The target was a nucleotidyltransferase domain-containing protein from Bacteroidota.

Target sequence: MKTNSLNKEKVIALIKQNKKKLVEFGVEEIGLFGSFAIGNETENSDVDILVNLNKNKKTFRIFLSPNYFLGRLFGKKVDLVTKQSLSSFIGSHILKSTIYVPFND

Starting minibinder sequence: MEDLSKEELQEMMKEDLRVAKKMAAIGMGLSKSEIRKILANFRKIVEKYPEFQDYLDEMVEFFEKQ

This is the structural model for those sequences.
């Protein structure tokens, strides 16, 4: 039976299965935050993703954008936040409550 | 020492505001210590670029309502 509900465990699994593609986009770190991370997501919730990008890859090609890729992967709207677009203070706060998905397992 | 452009600083202020509000809405708001540091950073940016005052005012107003 195919479930129609996306949850934190499925998001994490999909990210892990696609690590090579994310590294090609320049993603060094990726994490899930927001309602999916704390388990109170609704049908209309965005998937909130925090990324740390390699400084040599600060600009994305549109067709290779991680936002576009992740949206197709999850079948839901993705709110992609780059650590580089935030102050270190907000970035550090988010990481404390973020479900980090390591790339080296 | 900051090498961020005016445009990068503007984007940072806008994203800090948006994300702070999002985190508070789900019960994961910033601590008082984190708030003080963010506001100090915004004040430094506005000293250099007074046209960004509205972002600082919005952040102050937001945290006062928390």
């Amino acid at each position: 039976m195919k479930t129609n509900s996306l949850n934190k465990e499925k998001v994490i699994a999909l990210i892990k299965q696609n690590k090579k593609k994310l590294v090609e986009f320049g993603v060094e770190e990726i994490g899930l935050f927001g309602s999916f991370a704390i388990g109170n997501e609704t049908e209309n919730s965005d998937v909130d993703i925090l990324v740390n990008l390699n400084k040599n890859k600060k600009t994305f090609r549109i067709f290779l954008s991680p936002n576009y890729f992740l949206g197709r992967l999850f079948g839901k709207k993705v709110d992609l936040v780059t650590k580089q677009s935030l102050s270190s203070f907000i970035g550090s706060h988010i990481l404390k409550s973020t479900i980090y998905v390591p790339f080296n397992d | 020492m900051e090498d961020l452009s005016k445009e990068e600083l503007q984007e940072m202020m806008k994203e800090d505001l948006r994300v702070a509000k999002k985190m508070a809405a789900i019960g994961m708001g910033l601590s008082k210590s984190e708030i003080r540091k963010i506001l100090a950073n915004f004040r430094k940016i506005v000293e250099k670029y007074p046209e960004f005052q509205d972002y600082l005012d919005e952040m102050v107003e937001f945290f006062e309502k928390q």

All structures and binding outcomes here were computed by a prediction model, and none was measured.

## Mutant 1: Met23 and Met28

The binder's Met23 and Met28 were both changed to Leu. Met23, in helix 1, had rested against the target's Phe33 and His93, while Met28, in the following loop, touched the target's Ile38 and made a backbone hydrogen bond to His93.

Computed binding went up, and this mutant became the parent sequence. Leu28 kept both interactions and Leu23 kept only Phe33, while the binder's Ile26 lost contact with the target's Ile38. The contacts do not explain the gain, though leucine's less flexible side chain may cost less to hold in place.

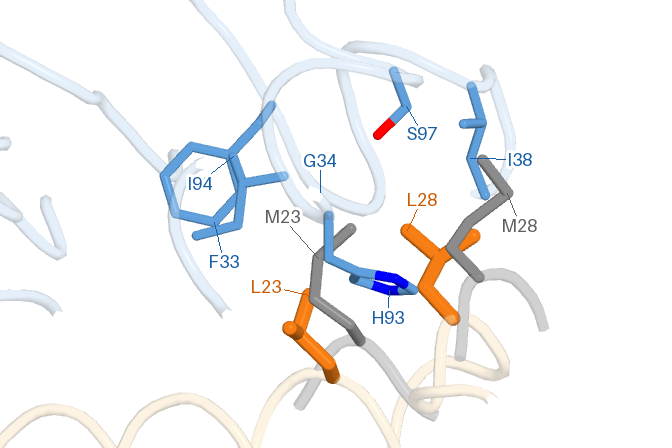
Met23 to Leu and Met28 to Leu near the target's Phe33, Ile38 and His93, with old side chains gray, new ones orange and target residues blue. Dashes in these pictures mark polar contacts in a single prediction; the description keeps to bonds found in a majority of the models.

## Mutant 2: Met12 and Glu34

Met12 to Leu, in helix 1, was paired with Glu34 to Lys, in helix 2. Met12 had touched the target's Leu86 and Ser87, and Glu34 had a hydrogen bond to its His93 and a salt bridge with its Lys96.

The mutant was a poorer predicted binder and could not be placed reliably on the target. Repulsion between the new lysine and Lys96 is plausible, but neither change was tested alone.

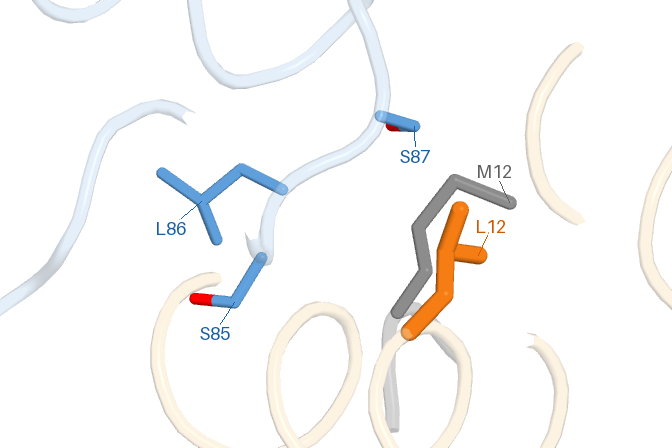
Met12 to Leu beside the target's Ser85, Leu86 and Ser87.

## Mutant 3: Val19

Val19 to Tyr altered a helix 1 residue nestled among the target's Val81, Leu86, Ile90 and Ile94.

Computed binding fell sharply, and the binder's position became uncertain. This hydrophobic pocket probably had no room for a large ring with a polar tip.

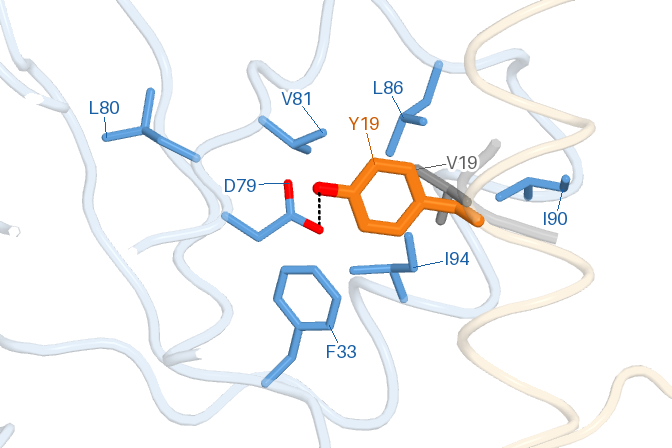
Val19 to Tyr among the target's Val81, Leu86, Ile90 and Ile94.

## Mutant 4: Asp16 and Leu30

Asp16 to Glu came with Leu30 to Val. Asp16, in helix 1, had hydrogen-bonded to the target's Ser87, including its backbone, and touched Ile90. The loop residue Leu30 lay against the target's His93.

The pair was predicted to be strongly deleterious, leaving no dependable binding arrangement. Glutamate keeps the charge, but its extra carbon may misalign the hydrogen bonds, and valine may fall short of His93.

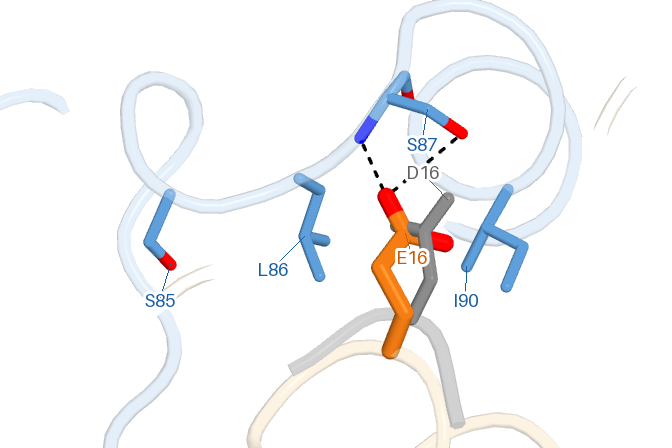
Asp16 to Glu near the target's Ser87 and Ile90.

## Mutant 5: Lys37

Lys37 to Glu reversed the charge of a helix 2 residue lying against the target's Phe89.

By the model, this mutant was less likely to bind, although Glu37 still touched Phe89. An aromatic ring may suit lysine's long, positively tipped chain better than a carboxylate.

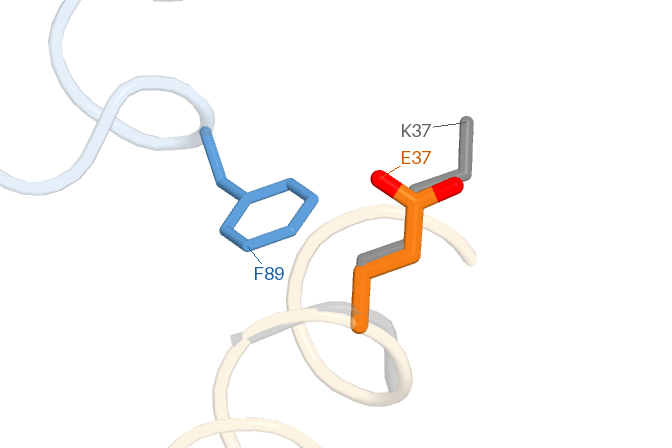
Lys37 to Glu beside the target's Phe89.

## Mutant 6: Gly29

Gly29 to Leu added a side chain at a loop position that had only grazed the target's His93.

The result was a much poorer predicted binder with no settled placement. So slight a contact explains little; the loop may instead need backbone angles that glycine adopts more easily than other residues.

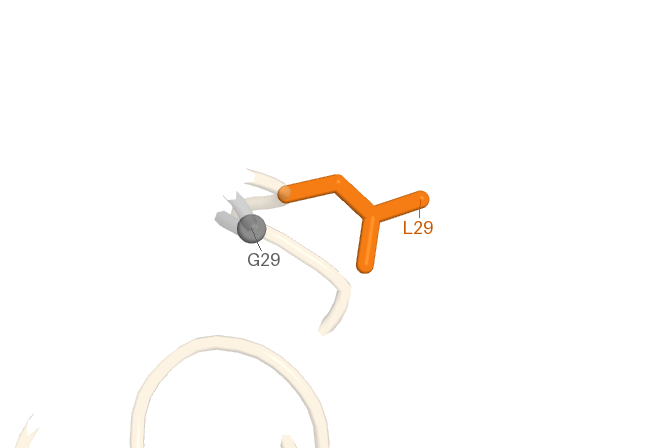
Gly29 to Leu, overlaid on the parent's pose, with no target residue close enough to be drawn.

## Mutant 7: Lys22 and Leu30

Lys22 to Ser was combined with Leu30 to Lys. From helix 1, Lys22 had formed salt bridges with the target's Asp46, Asp48 and Asp79, while Leu30 touched its His93.

Computed binding dropped steeply, and the model could not position the binder with confidence. Serine cannot offset that acidic cluster, a likely cause, though putting a charge at position 30 may also have hurt.

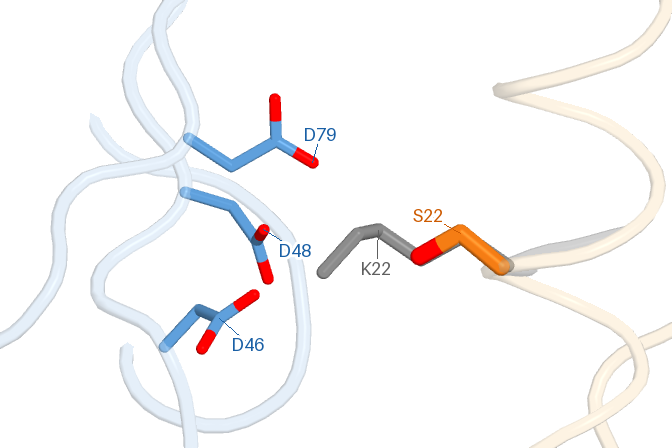
Lys22 to Ser, overlaid on the parent's pose, near the target's Asp46, Asp48 and Asp79.

## Mutant 8: Glu15 and Asp16

Two helix 1 neighbors changed, Glu15 to Gln and Asp16 to Glu. Glu15 had touched the target's Ser85, and Asp16 supplied the hydrogen bonds to its Ser87.

The changes were predicted to be deleterious, and the complex was poorly defined. Both mutants carrying Glu16 lost ground, which suggests that aspartate's length matters, although each had a second change.

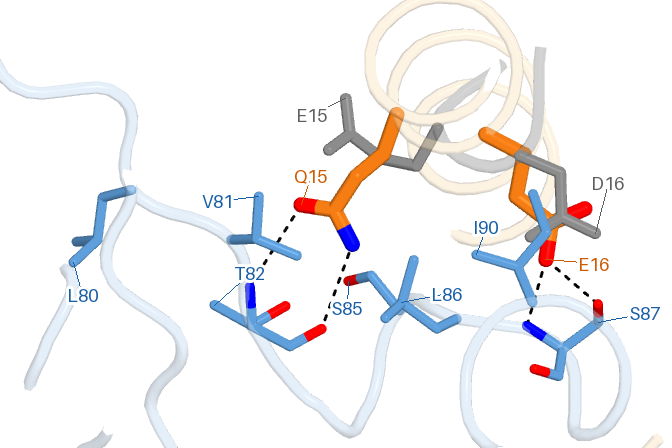
Glu15 to Gln and Asp16 to Glu near the target's Ser85, Ser87 and Ile90.

## Mutant 9: Leu28 and Ile38

The binder received Leu28 to Gln in the loop and Ile38 to Leu in helix 2. Leu28 had contacted the target's own Ile38 and His93, while the binder's Ile38 met the target's Phe89 and Ile90.

The pair was predicted to be roughly neutral and was not kept. Both new residues retained those contacts, and the binder's Ile26 again reached the target's Ile38. Position 28 may be tolerant because its hydrogen bond to His93 uses the backbone.

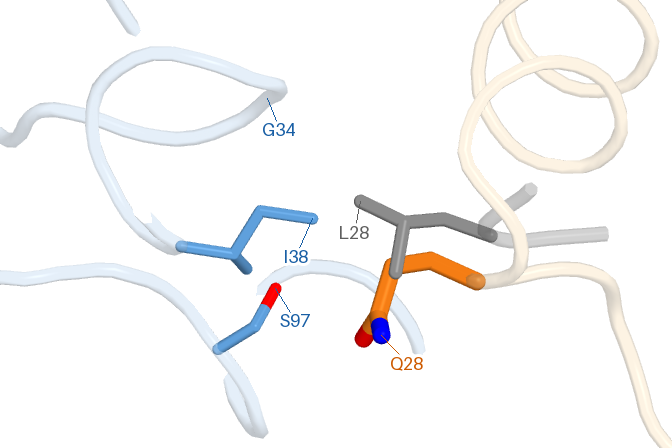
Leu28 to Gln near the target's Gly34, Ile38 and Ser97.

## Mutant 10: Asn41

Asn41 to His changed another helix 2 residue resting on the target's Phe89.

This was a better predicted binder and became the parent sequence. His41 had the same partner, so the gain may reflect a better fit of one aromatic ring against another.

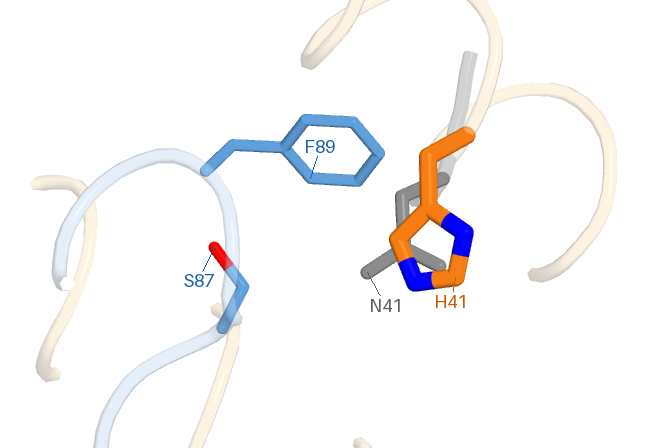
Asn41 to His beside the target's Ser87 and Phe89.

## Mutant 11: Leu30 and His41

Leu30 to Gln accompanied His41 to Met. In the parent sequence, Leu30 touched the target's Ile90 and His93, and His41 its Phe89.

Computed binding went down. Those contacts all survived, and Met41 even reached the target's Ser87. Their quality may have suffered, through a polar amide at position 30 or the loss of the ring at 41.

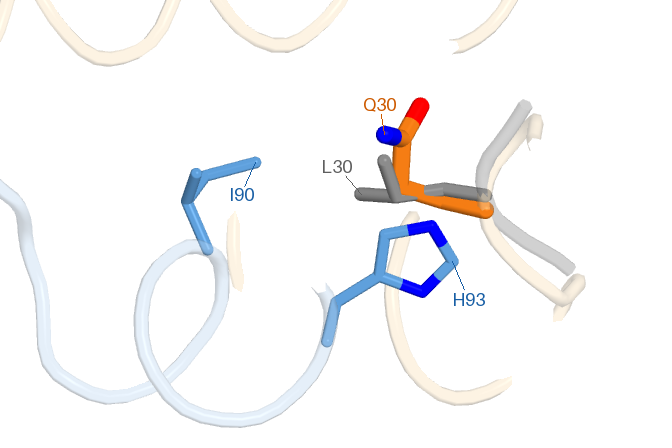
Leu30 to Gln beside the target's Ile90 and His93.

## Mutant 12: Ala20 and Ile26

Helix 1 received Ala20 to Trp and Ile26 to Val. Ala20 had just brushed the target's Ile90, and Ile26 lay over its Gly34 and Ser35.

The model rated this mutant less likely to bind. Trp20 still only brushed Ile90, Val26 touched the target's Ser35 and Ile38, and the binder's Glu34 lost its close packing with His93. Bulk that added no useful contact may have disturbed the fit, though the smaller valine could also be responsible.

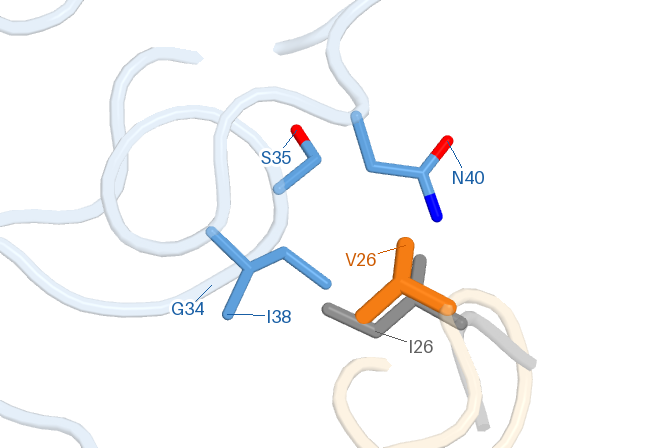
Ile26 to Val near the target's Gly34, Ser35 and Ile38.

## Mutant 13: Lys22

Lys22 to Glu reversed the charge that had paired with the target's Asp46, Asp48 and Asp79.

The change was predicted to be severely deleterious, and no reliable complex emerged. The aspartates would be expected to repel another carboxylate, and this single change points directly to a need for positive charge here.

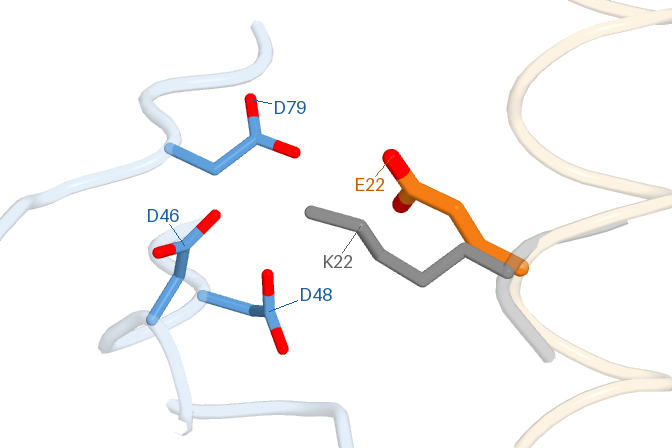
Lys22 to Glu, overlaid on the parent's pose, near the target's Asp46, Asp48 and Asp79.

## Mutant 14: Ile38 and Lys65

Ile38 to Leu returned, now with Lys65 to Asn. The binder's Ile38 had touched the target's Phe89 and Ile90, whereas Lys65, in helix 3, had no consistent target contact.

Computed binding rose, and both changes entered the parent sequence. Leu38 kept the same partners, and Asn65 gained none. Leucine may fit this hydrophobic surface better, but it was also part of the neutral mutant 9, so neither change can take sole credit.

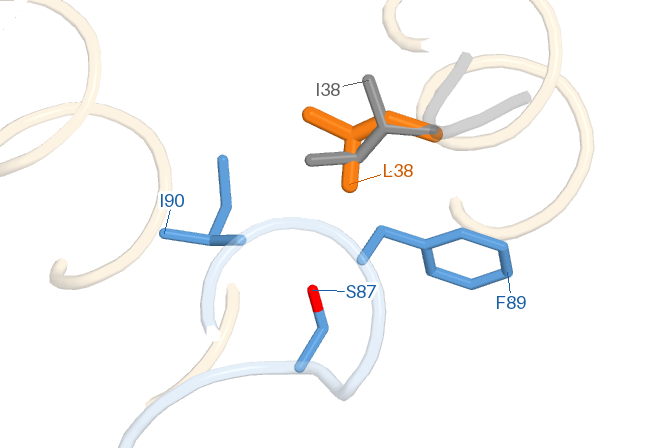
The binder's Ile38 to Leu near the target's Phe89 and Ile90.

## Mutant 15: Ala20 and His41

Ala20 to Phe was paired with His41 to Ser. Ala20 had been at the edge of the target's Ile90, and His41 against its Phe89.

This was a far poorer predicted binder, yet Phe20 still skimmed Ile90 and Ser41 still met Phe89. Serine probably covered less of that ring, and a bulky residue at position 20 may have crowded its neighbors, as suspected in mutant 12.

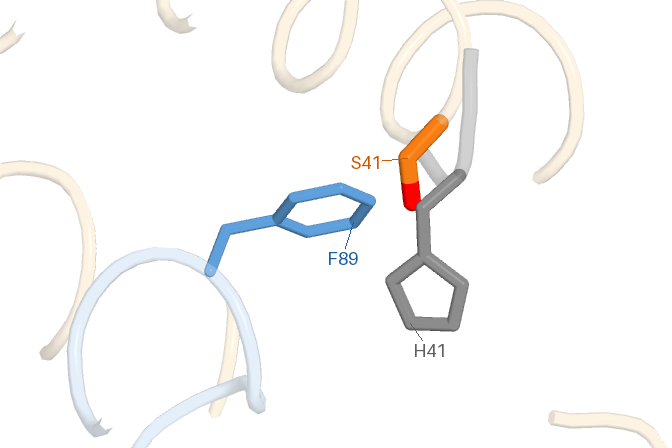
His41 to Ser beside the target's Phe89.

## Mutant 16: Leu23

Leu23 to Thr shortened a helix 1 side chain that now lay against the target's Phe33 and Ile94.

Computed binding decreased. Thr23 lost Phe33 and made only glancing contact with the target's His93 and Ile94, suggesting that this site needs a longer nonpolar side chain.

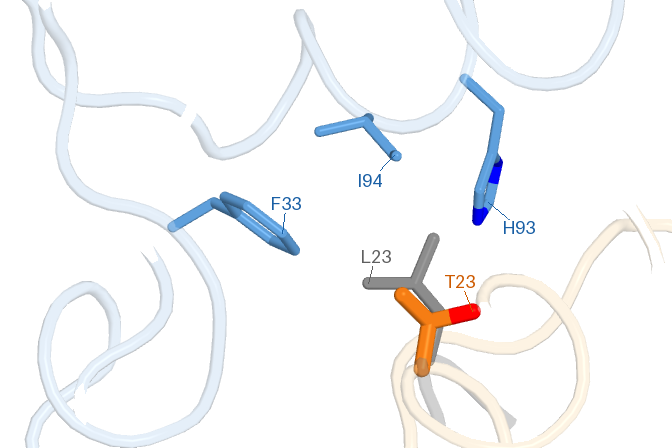
Leu23 to Thr near the target's Phe33, His93 and Ile94.

## Mutant 17: Phe42

Phe42 to Trp enlarged a helix 2 residue that had no lasting contact with the target.

The change was predicted to be beneficial and joined the parent sequence. Trp42 lightly touched the target's Ser87, and the binder's Met12 gained contact with Ser85. The benefit may have been indirect, with the larger ring adjusting how helix 1 sat.

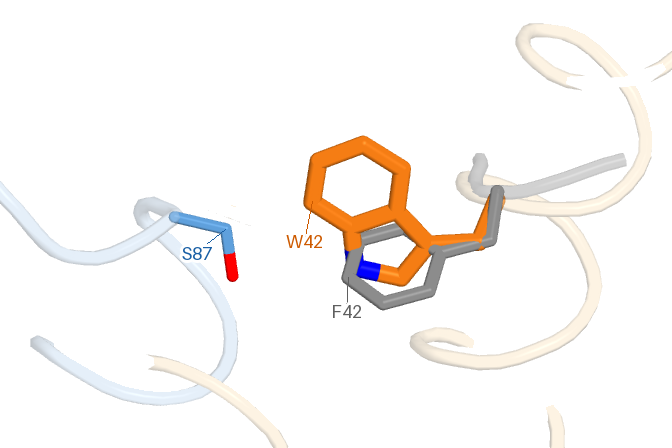
Phe42 to Trp near the target's Ser87.

## Mutant 18: Val19 and Leu23

Val19 and Leu23 were both changed to Glu. Val19 had occupied the target's pocket of Val81, Leu86, Ile90 and Ile94, and Leu23 touched its Phe33.

By the model, the mutant was far less likely to bind, and its placement was unresolved. Burying charges against nonpolar residues strips away their water without offering a partner, which probably explains the loss.

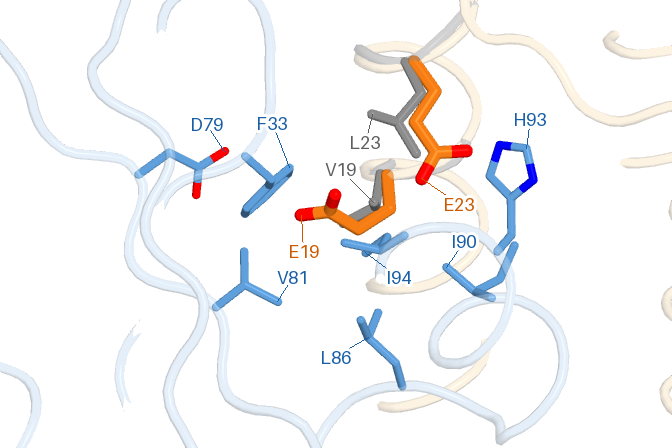
Val19 to Glu and Leu23 to Glu, overlaid on the parent's pose, near the target's Phe33, Val81, Leu86, Ile90 and Ile94.

## Mutant 19: Val19 and Leu30

Val19 to Met, in the same pocket, was combined with Leu30 to Tyr, where leucine had touched the target's Ile90 and His93.

Computed binding fell a long way. Met19 kept the target's Ile90 and Ile94 but exchanged Val81 and Leu86 for Phe33, while Tyr30 kept leucine's partners. Elsewhere, the binder's Met12, Glu15 and Glu34 lost packing against Ser85, Leu86 and His93, respectively, although its Lys22 gained packing against Asp48 and its Gly29 a backbone hydrogen bond to His93. One or both larger side chains may have shifted the binder out of its snug fit.

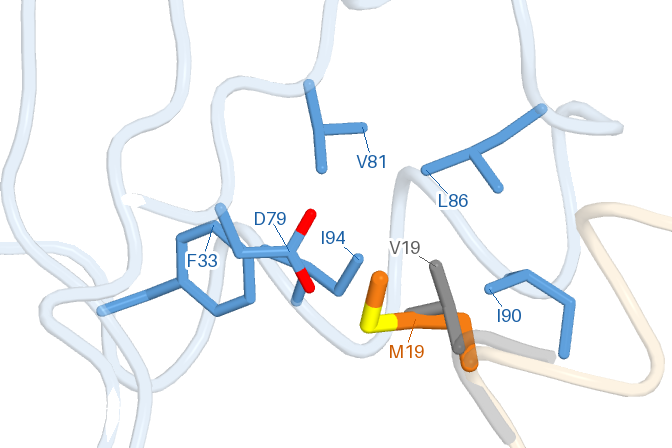
Val19 to Met among the target's Phe33, Val81, Leu86, Ile90 and Ile94.

## The resulting design

The best design was mutant 17, a far better predicted binder than the start. It carried Met23 to Leu, Met28 to Leu, Ile38 to Leu, Asn41 to His, Phe42 to Trp and Lys65 to Asn.

Final sequence: MEDLSKEELQEMMKEDLRVAKKLAAIGLGLSKSEIRKLLAHWRKIVEKYPEFQDYLDEMVEFFENQ

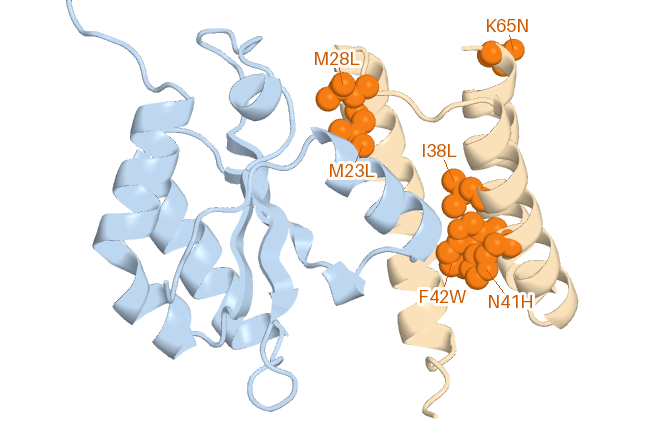
The final complex, with the target pale blue, the binder pale orange and side chains that differ from the start as orange spheres.

On the binder's helix 1, the predictions favor a compact valine at 19 for the hydrophobic pocket, a positive lysine at 22 for the target's aspartate cluster, and leucine at 23 against its Phe33. Less directly, they favor the short Asp16 for hydrogen bonding to the target's Ser87. In the loop they favor Gly29 and probably Leu30, while position 28 appears more forgiving. On helix 2, they favor Lys37, Leu38 and His41 around the target's Phe89, Trp42 nearby, and probably Glu34 facing its His93 and Lys96.

The predictions argue against acidic residues at binder positions 22 and 37, a large ring at 19, a short polar residue at 23 and a bulky one at 29. Paired changes also cast doubt on charge at 19 or 23, large aromatics at 20 and any of the tested replacements for Leu30.